The surface this binder covered was mostly helical, with leucines, valines and isoleucines set among charged side chains and histidines. It belonged to the anti-adapter protein IraP from Morganellaceae, and our sequence may represent just one domain of it.

The target sequence: MKNTILKKVLNESLNTNQKILKGDLTSLVILQEIIKVLDTITKKEGEDKAVSNHIIKHLQLRLDTLPEIGVSHDPSIVGAYDAAVNIVKSTQKN

The starting design, a helical minibinder of 94 residues: SEREAKQRLRIIRIDLHSAKAQIDVISYFHEEGLGPPEEIRRLARYAQRQVRQSKRQFEEVLASGEVGEAGAEIAREVERLIRELERRLEELLS

In silico complex, binder last:
């Protein structure tokens, strides 16, 4: 189940971020951040609702603060963070 | 309580691993002479803010006096990770 969720997350991230060039440093940093945080969800730690709630807050805060470093909210970036948040929320449905 | 302190340390560790993933990408581009220097500096400063916030949270947990044997290993990991990431960020921003 958790490995399936990780594969789903990776596929959705790739689909959402197809317009983000792989050589683009900012896009790669955002992708790595999202992948790393969601990897936590697939582990024993991710079963703790306090952890998954924190991850949702983390993702939302990061999206909200991207303009501080000159990264605008284009639809691909917003979509990547929104998809990640929804994936984490779907793991909390027990 | 010791359980609550351990939980806070686990969450801090998650945040630091997210910052490390970002720093790993930034460091790679910097070392290879890829990407715009201004973008590298902006992303490094942004990651530095994240590490500094995690460091403050870590210091608060330590000051609580509630880190017991259960949290000691995580606390050592967190301290090492903060030191390593601060060192790498100083190199990137020097």
């Amino acid at each position: 189940m958790k490995n399936t969720i990780l594969k789903k997350v990776l596929n959705e991230s790739l689909n959402t971020n197809q317009k983000i060039l792989k050589g683009d440093l900012t896009s790669l940093v955002i992708l790595q951040e999202i992948i790393k945080v969601l990897d936590t969800i697939t582990k024993k730690e991710g079963e703790d609702k306090a952890v998954s709630n924190h991850i949702i807050k983390h993702l939302q805060l990061r999206l909200d603060t991207l303009p501080e470093i000159g990264v605008s909210h284009d639809p691909s970036i917003v979509g990547a963070y929104d998809a990640a948040v929804n994936i984490v929320k779907s793991t909390q449905k027990n | 309580s010791e359980r609550e302190a351990k939980q806070r340390l686990r969450i801090i560790r998650i945040d630091l691993h997210s910052a490390k993933a970002q720093i790993d990408v930034i460091s790679y581009f910097h070392e290879e002479g890829l990407g715009p220097p201004e973008e590298i500096r902006r992303l490094a400063r942004y990651a530095q803010r994240q590490v500094r916030q995690s460091k403050r949270q870590f210091e608060e947990v330590l000051a609580s006096g509630e880190v017991g044997e259960a949290g000691a290993e995580i606390a050592r990991e967190v301290e090492r990770l903060i030191r390593e990431l601060e060192r790498r960020l100083e190199e990137l921003l020097s």

All the structures and binding outcomes here were computed, not measured. Each design was made from the best binder so far, which I'll call the template, and was judged against it.

## Design 1: positions 7 and 26

The pair p.Gln7His/p.Ile26Val was predicted to destabilize the complex. The binder's Gln7, on its first helix, had hydrogen bonded to target Asp48, whereas histidine only grazed Asp48, Ala50 and Val51. Position 26 brushed target Val29 with either side chain. The lost hydrogen bond was a plausible cause, but the edits came together, so neither could be singled out.

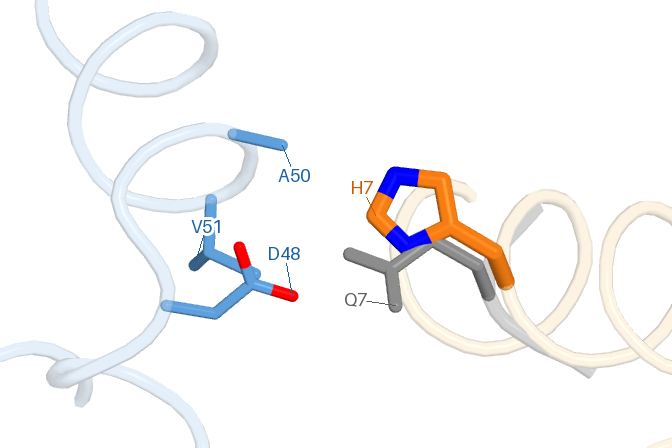
Here is p.Gln7His, with the old side chain in gray, the new one in orange, and target Asp48, Ala50 and Val51 in blue. These views use one predicted model apiece and draw its polar contacts as dashes; the text follows the consensus of the predictions, so the two can differ.

## Design 2: positions 26 and 39

For this binder, p.Ile26Lys/p.Glu39Asp greatly hindered predicted binding. Glu39, on the binder's second helix, had rested against target Leu25 and hydrogen bonded to Thr26, including its backbone. After the edits, the binder could not be placed reliably. Aspartate may have been too short, or lysine may have brought a charge too near the target's nonpolar Val29.

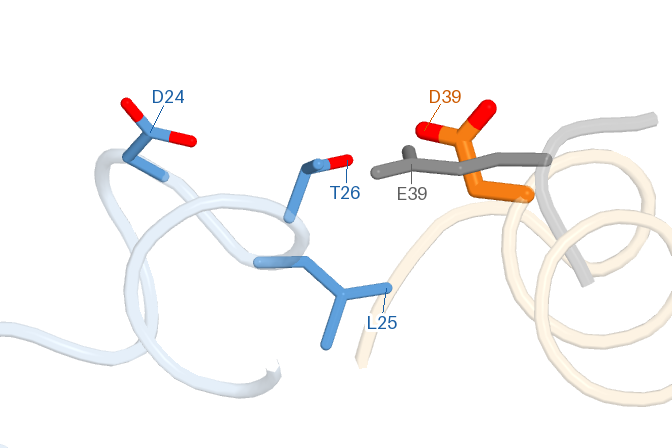
The edit p.Glu39Asp appears with target Asp24, Leu25 and Thr26.

## Design 3: position 46

The effect of p.Tyr46Glu on computed binding was a large reduction. Tyr46, on the binder's second helix, had hydrogen bonded to target Arg62 and Thr65 while lying against Arg62 and Ile69. With glutamate, no trustworthy arrangement of the complex emerged. You might expect an acid to suit a nearby arginine, but charge apparently could not replace the broad face of a ring.

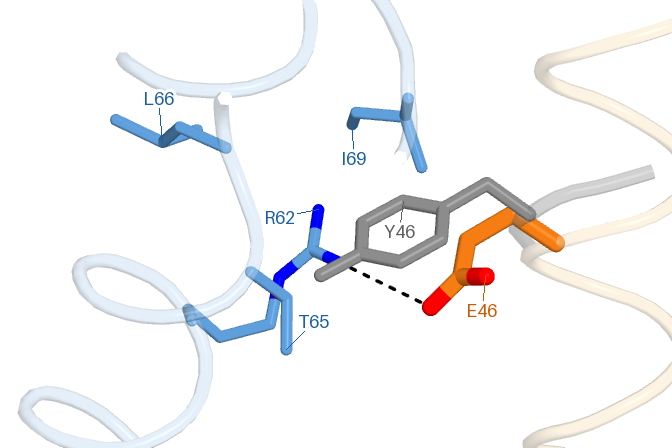
This is p.Tyr46Glu beside target Arg62, Thr65, Leu66 and Ile69.

## Design 4: positions 39 and 40

Relative to the template, p.Glu39His/p.Ile40Met reduced modelled binding. Histidine kept a hydrogen bond to target Thr26 and leaned on Lys22, but gave up glutamate's hold on the Thr26 backbone and on Leu25. Methionine, like isoleucine, only skimmed target Leu25. The binder's Pro36 and Arg42 also ended up by target Lys22, the arginine bringing like charges together. That repulsion or the lost contacts could have contributed.

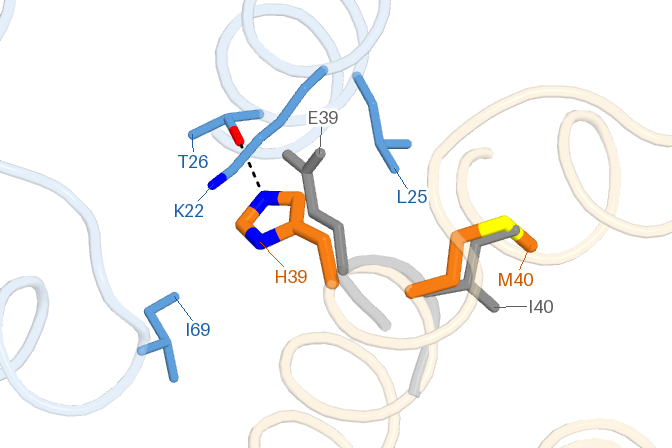
With the old binder laid onto the new pose, p.Glu39His/p.Ile40Met appears beside target Lys22, Leu25, Thr26 and Ile69.

## Design 5: positions 10 and 42

The edits p.Arg10Tyr/p.Arg42Lys destabilized the modelled complex. The binder's Arg10 had formed a salt bridge with target Asp48, and tyrosine found no lasting partner. Its Arg42 had lain against target Ile69, which lysine scarcely reached. Either loss might have mattered.

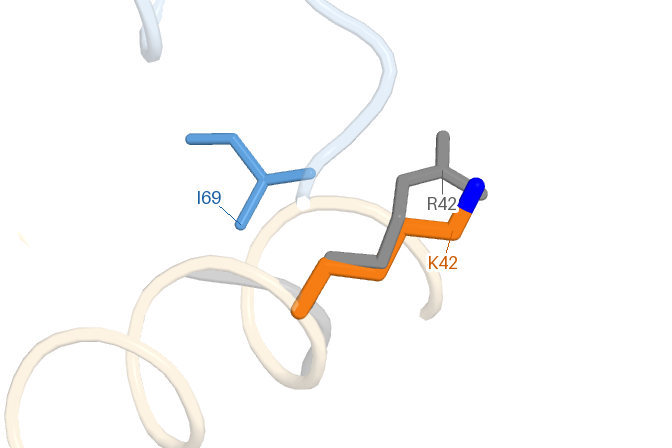
The edit p.Arg42Lys is drawn next to target Ile69.

## Design 6: position 70

For this binder, p.Ala70Ser was predicted to be about neutral, and the template stayed. Position 70 sat on the binder's third helix, where neither side chain made steady contact with the target, so the added hydroxyl presumably had little to act on.

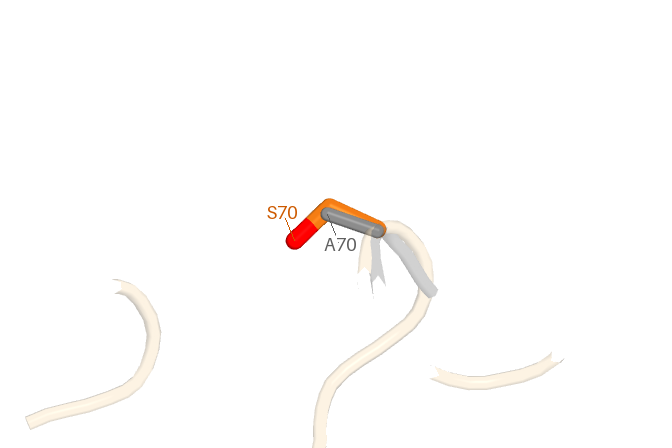
Here is p.Ala70Ser, with no target residue close enough to draw.

## Design 7: positions 14 and 39

Judged against the template, the effect of p.Ile14Leu/p.Glu39Ser was a reduction in predicted binding. At binder position 14, leucine still met target Thr40 but traded Val51 for Ile55. Serine lost glutamate's hydrogen bonds to target Thr26 and hardly reached Leu25. Glutamate's reach may have been valuable, although it was never replaced on its own.

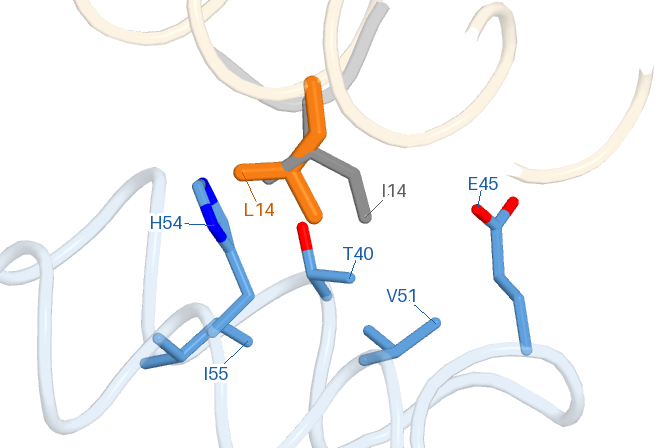
The edit p.Ile14Leu sits among target Thr40, Glu45, Val51, His54 and Ile55.

## Design 8: positions 17 and 18

What p.His17Glu/p.Ser18Ala did to predicted binding was improve it, and both edits entered the template. The contacts did not show why. On the binder's first helix, position 17 still rested on target Lys36, and position 18 still grazed Glu33, Lys36, Val37 and His58. Glutamate may have complemented the lysine's charge, and alanine generally favors a helix more than serine does.

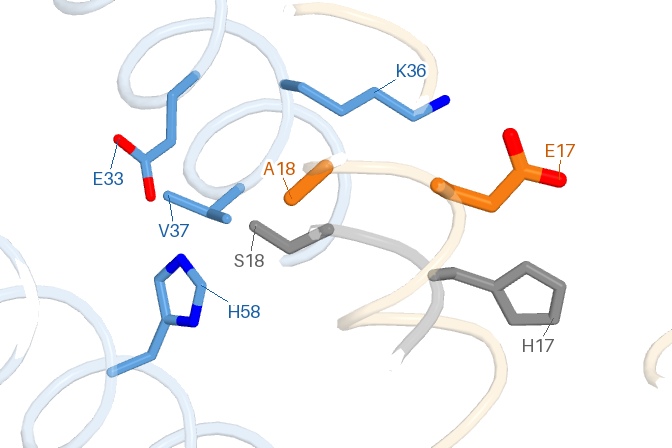
The pair p.His17Glu/p.Ser18Ala appears with target Glu33, Lys36, Val37 and His58.

## Design 9: position 25

The edit p.Val25Leu left the computed stability of the complex about unchanged and was not kept. The binder's valine had touched target Leu28, Val29 and Gln32, and leucine let go of Gln32. Elsewhere, binder Asp15 gained a hydrogen bond to target His58 and binder Ala21 met Gln32, while binder Tyr46 lost hydrogen bonds to target Arg62 and Thr65. Gains and losses may have cancelled.

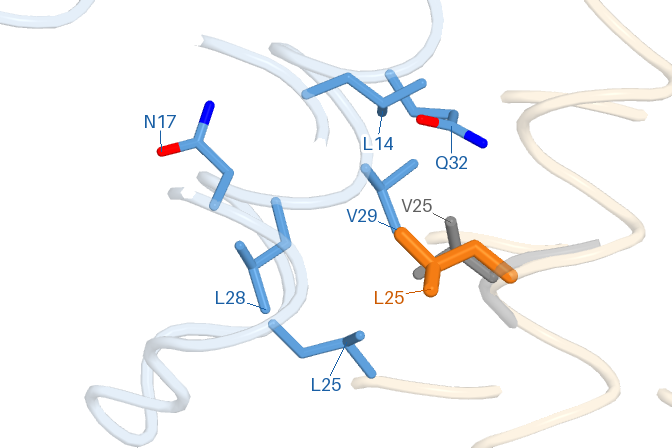
This is p.Val25Leu with the target's Leu14, Asn17, Leu25, Leu28, Val29 and Gln32.

## Design 10: position 46

For this binder, p.Tyr46Phe helped predicted binding and was carried forward. Removing the hydroxyl cost the side chain its hydrogen bonds, but the ring stayed against target Arg62, Thr65 and Ile69 and now met Ile30 and Leu66, while the residue's backbone bonded to Arg62. Binder Asp15 also engaged target His58, and binder Ala21 met target Gln32. A purely nonpolar ring seemed the better match for this partly hydrophobic patch.

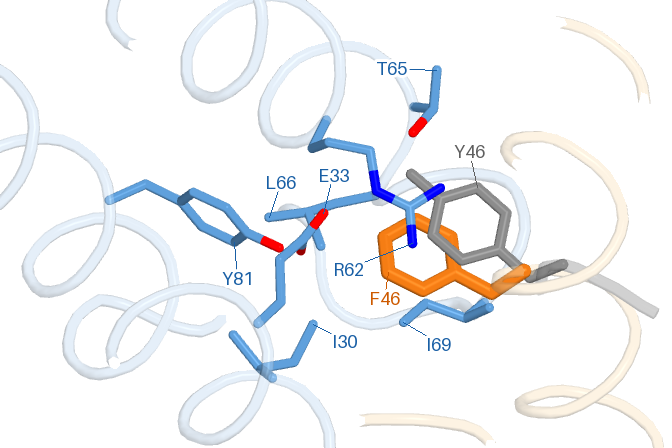
The edit p.Tyr46Phe is shown among target Ile30, Glu33, Arg62, Thr65, Leu66, Ile69 and Tyr81.

## Design 11: position 18

The effect of p.Ala18Ser on modelled binding was a reduction. In this template the binder's alanine sat against target Lys36, which serine only brushed. Binder Ile14 and Asp15 also lost target Glu45 and His58, respectively, although binder Gln50 gained Arg62. Because this undid half of design 8, it suggested that alanine contributed in its own right.

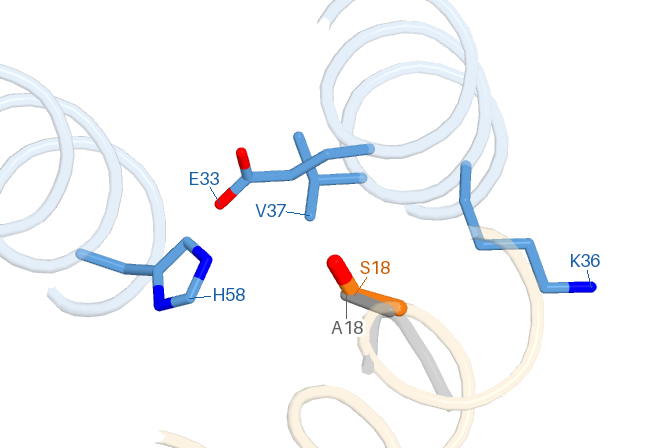
Here is p.Ala18Ser beside target Glu33, Lys36, Val37 and His58.

## Design 12: position 15

Relative to the template, p.Asp15Asn sharply reduced predicted binding. Asp15, on the binder's first helix, had nestled against target His54 and His58 and hydrogen bonded to both. Asparagine merely leaned on His58. Despite new contacts along that helix, binder Ile40 lost target Leu25 and binder Phe46 lost target Ile30. Since asparagine is nearly the size of aspartate, the histidines probably favored the charged carboxylate.

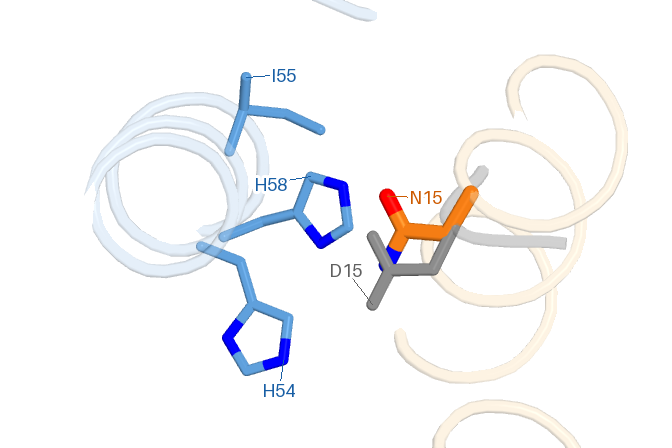
The edit p.Asp15Asn appears with target His54, Ile55 and His58.

## Design 13: position 7

With p.Gln7Lys, the complex was predicted to be about as stable as before, so glutamine stayed. Its hydrogen bond to target Asp48 became a salt bridge with lysine, while binder Arg42 gained target Gly70 and binder Phe46 lost target Ile30. Charges must shed water to pair, which may be why the salt bridge brought no clear benefit.

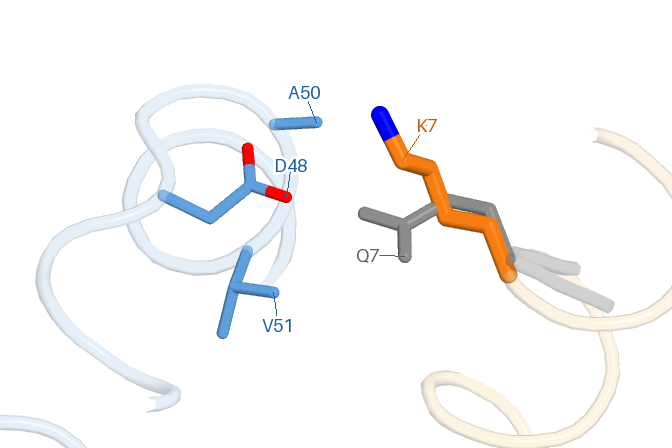
This is p.Gln7Lys near target Asp48, Ala50 and Val51.

## Design 14: position 46

For this binder, p.Phe46Val severely hindered computed binding. The ring had spanned target Ile30, Arg62, Thr65, Leu66 and Ile69, and valine reached only Ile69. Contacts shifted along the binder's first helix too, where Arg13 gained a salt bridge to target Glu45 and Asp15 lost target His58. Being hydrophobic was apparently not enough without the size to cover the patch.

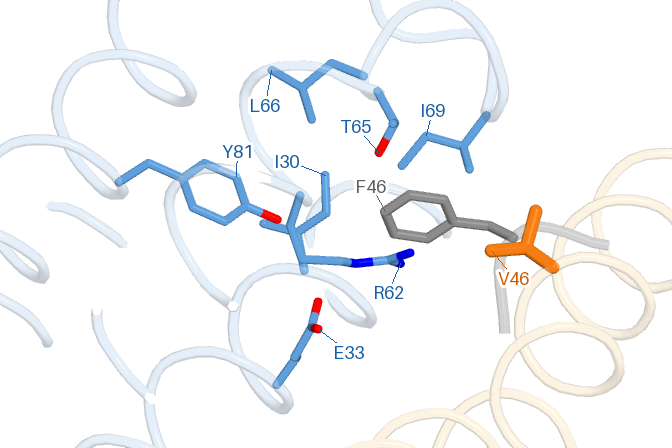
The edit p.Phe46Val is drawn with target Ile30, Glu33, Arg62, Thr65, Leu66, Ile69 and Tyr81.

## Design 15: position 15

The predicted effect of p.Asp15Leu on binding was a reduction. Leucine lay against target His58 but left His54 and could hydrogen bond to neither, which again pointed to the carboxylate. The penalty was smaller than with asparagine, a difference the contacts did not clearly explain.

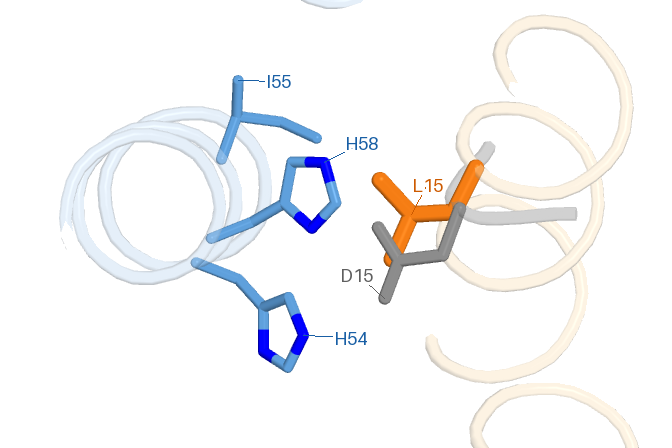
Here is p.Asp15Leu beside target His54, Ile55 and His58.

## Design 16: position 50

What p.Gln50Thr did to modelled binding was improve it, and it joined the template. Gln50, on the binder's second helix, had by now been resting on target His58, and threonine hydrogen bonded to target Arg62 instead. Its short side chain may have held a hydroxyl in a convenient spot. Binder Asp15 lost its hydrogen bond to His58, so that particular bond seemed dispensable.

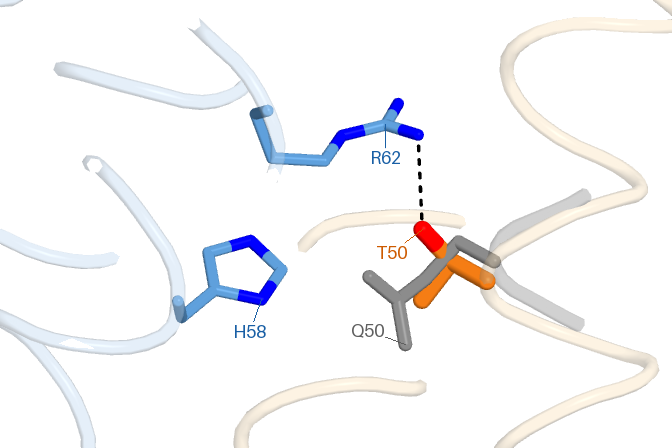
The edit p.Gln50Thr appears with target His58 and Arg62.

## Design 17: position 46

The edit p.Phe46Trp was predicted to destabilize the complex. Tryptophan kept target Arg62, Leu66 and Ile69 and added Ile30, but lost Thr65 and the hydrogen bond from its own backbone to Arg62. Binder Gln22 gained a hydrogen bond to target Glu33, while binder Ile26 came off target Val29. The larger ring may have nudged the helices out of their closest fit.

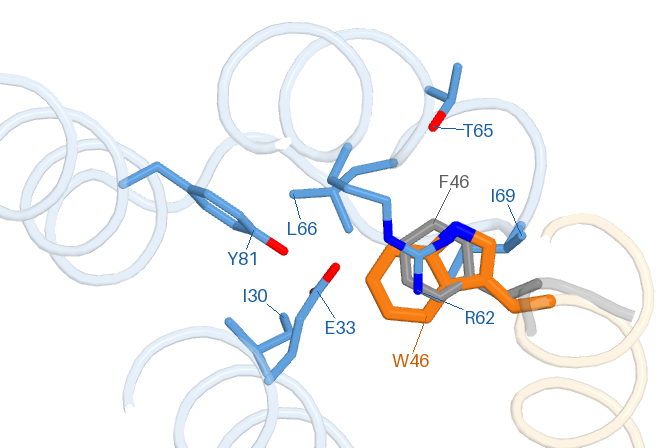
This is p.Phe46Trp among target Ile30, Glu33, Arg62, Thr65, Leu66, Ile69 and Tyr81.

## What the predictions favored

The best binder overall was design 16, carrying p.His17Glu/p.Ser18Ala/p.Tyr46Phe/p.Gln50Thr. Its predicted binding was far better than at the start, and its interface was modelled with confidence.

Its sequence: SEREAKQRLRIIRIDLEAAKAQIDVISYFHEEGLGPPEEIRRLARFAQRTVRQSKRQFEEVLASGEVGEAGAEIAREVERLIRELERRLEELLS

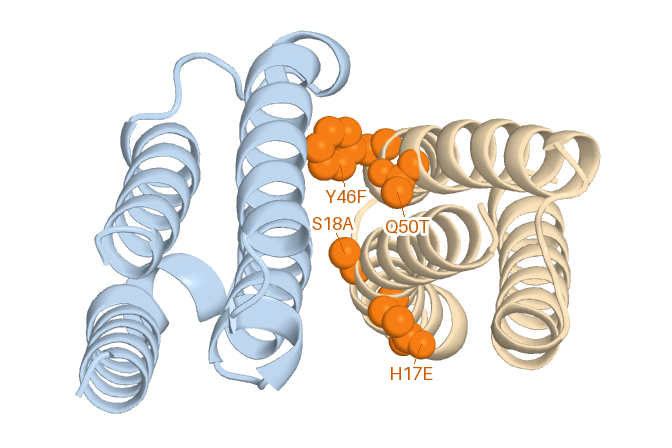
The whole final complex shows the target in pale blue and the binder in pale orange, with side chains that differ from the start as orange spheres.

So what did this target want? On the binder's second helix, the predictions favored phenylalanine at 46, spread across target Arg62, Thr65, Leu66 and Ile69, with threonine at 50 bonding to Arg62. On the first helix, they favored aspartate at 15, facing target His54, and alanine at 18, near target Lys36. The binder's Glu17 came along with that alanine, and its own contribution was never isolated.

Around these positions, the binder's nonpolar Val25, Ile26, Phe29, Ile40 and Leu43 covered the patch formed by target Leu25, Leu28 and Val29, while binder Ile11 and Ile14 lay against target His54 and Val51, respectively. Polar links ran from binder Gln7, Gln22, Glu39 and Arg49 to target Asp48, Arg62, Thr26 and Glu68, in that order.

The predictions argued most strongly against glutamate or valine at binder position 46 and asparagine at 15, and also against tryptophan at 46, leucine at 15 and serine at 18. More tentatively, since the evidence came only from paired edits, they favored keeping the long, hydrogen-bonding glutamate at 39.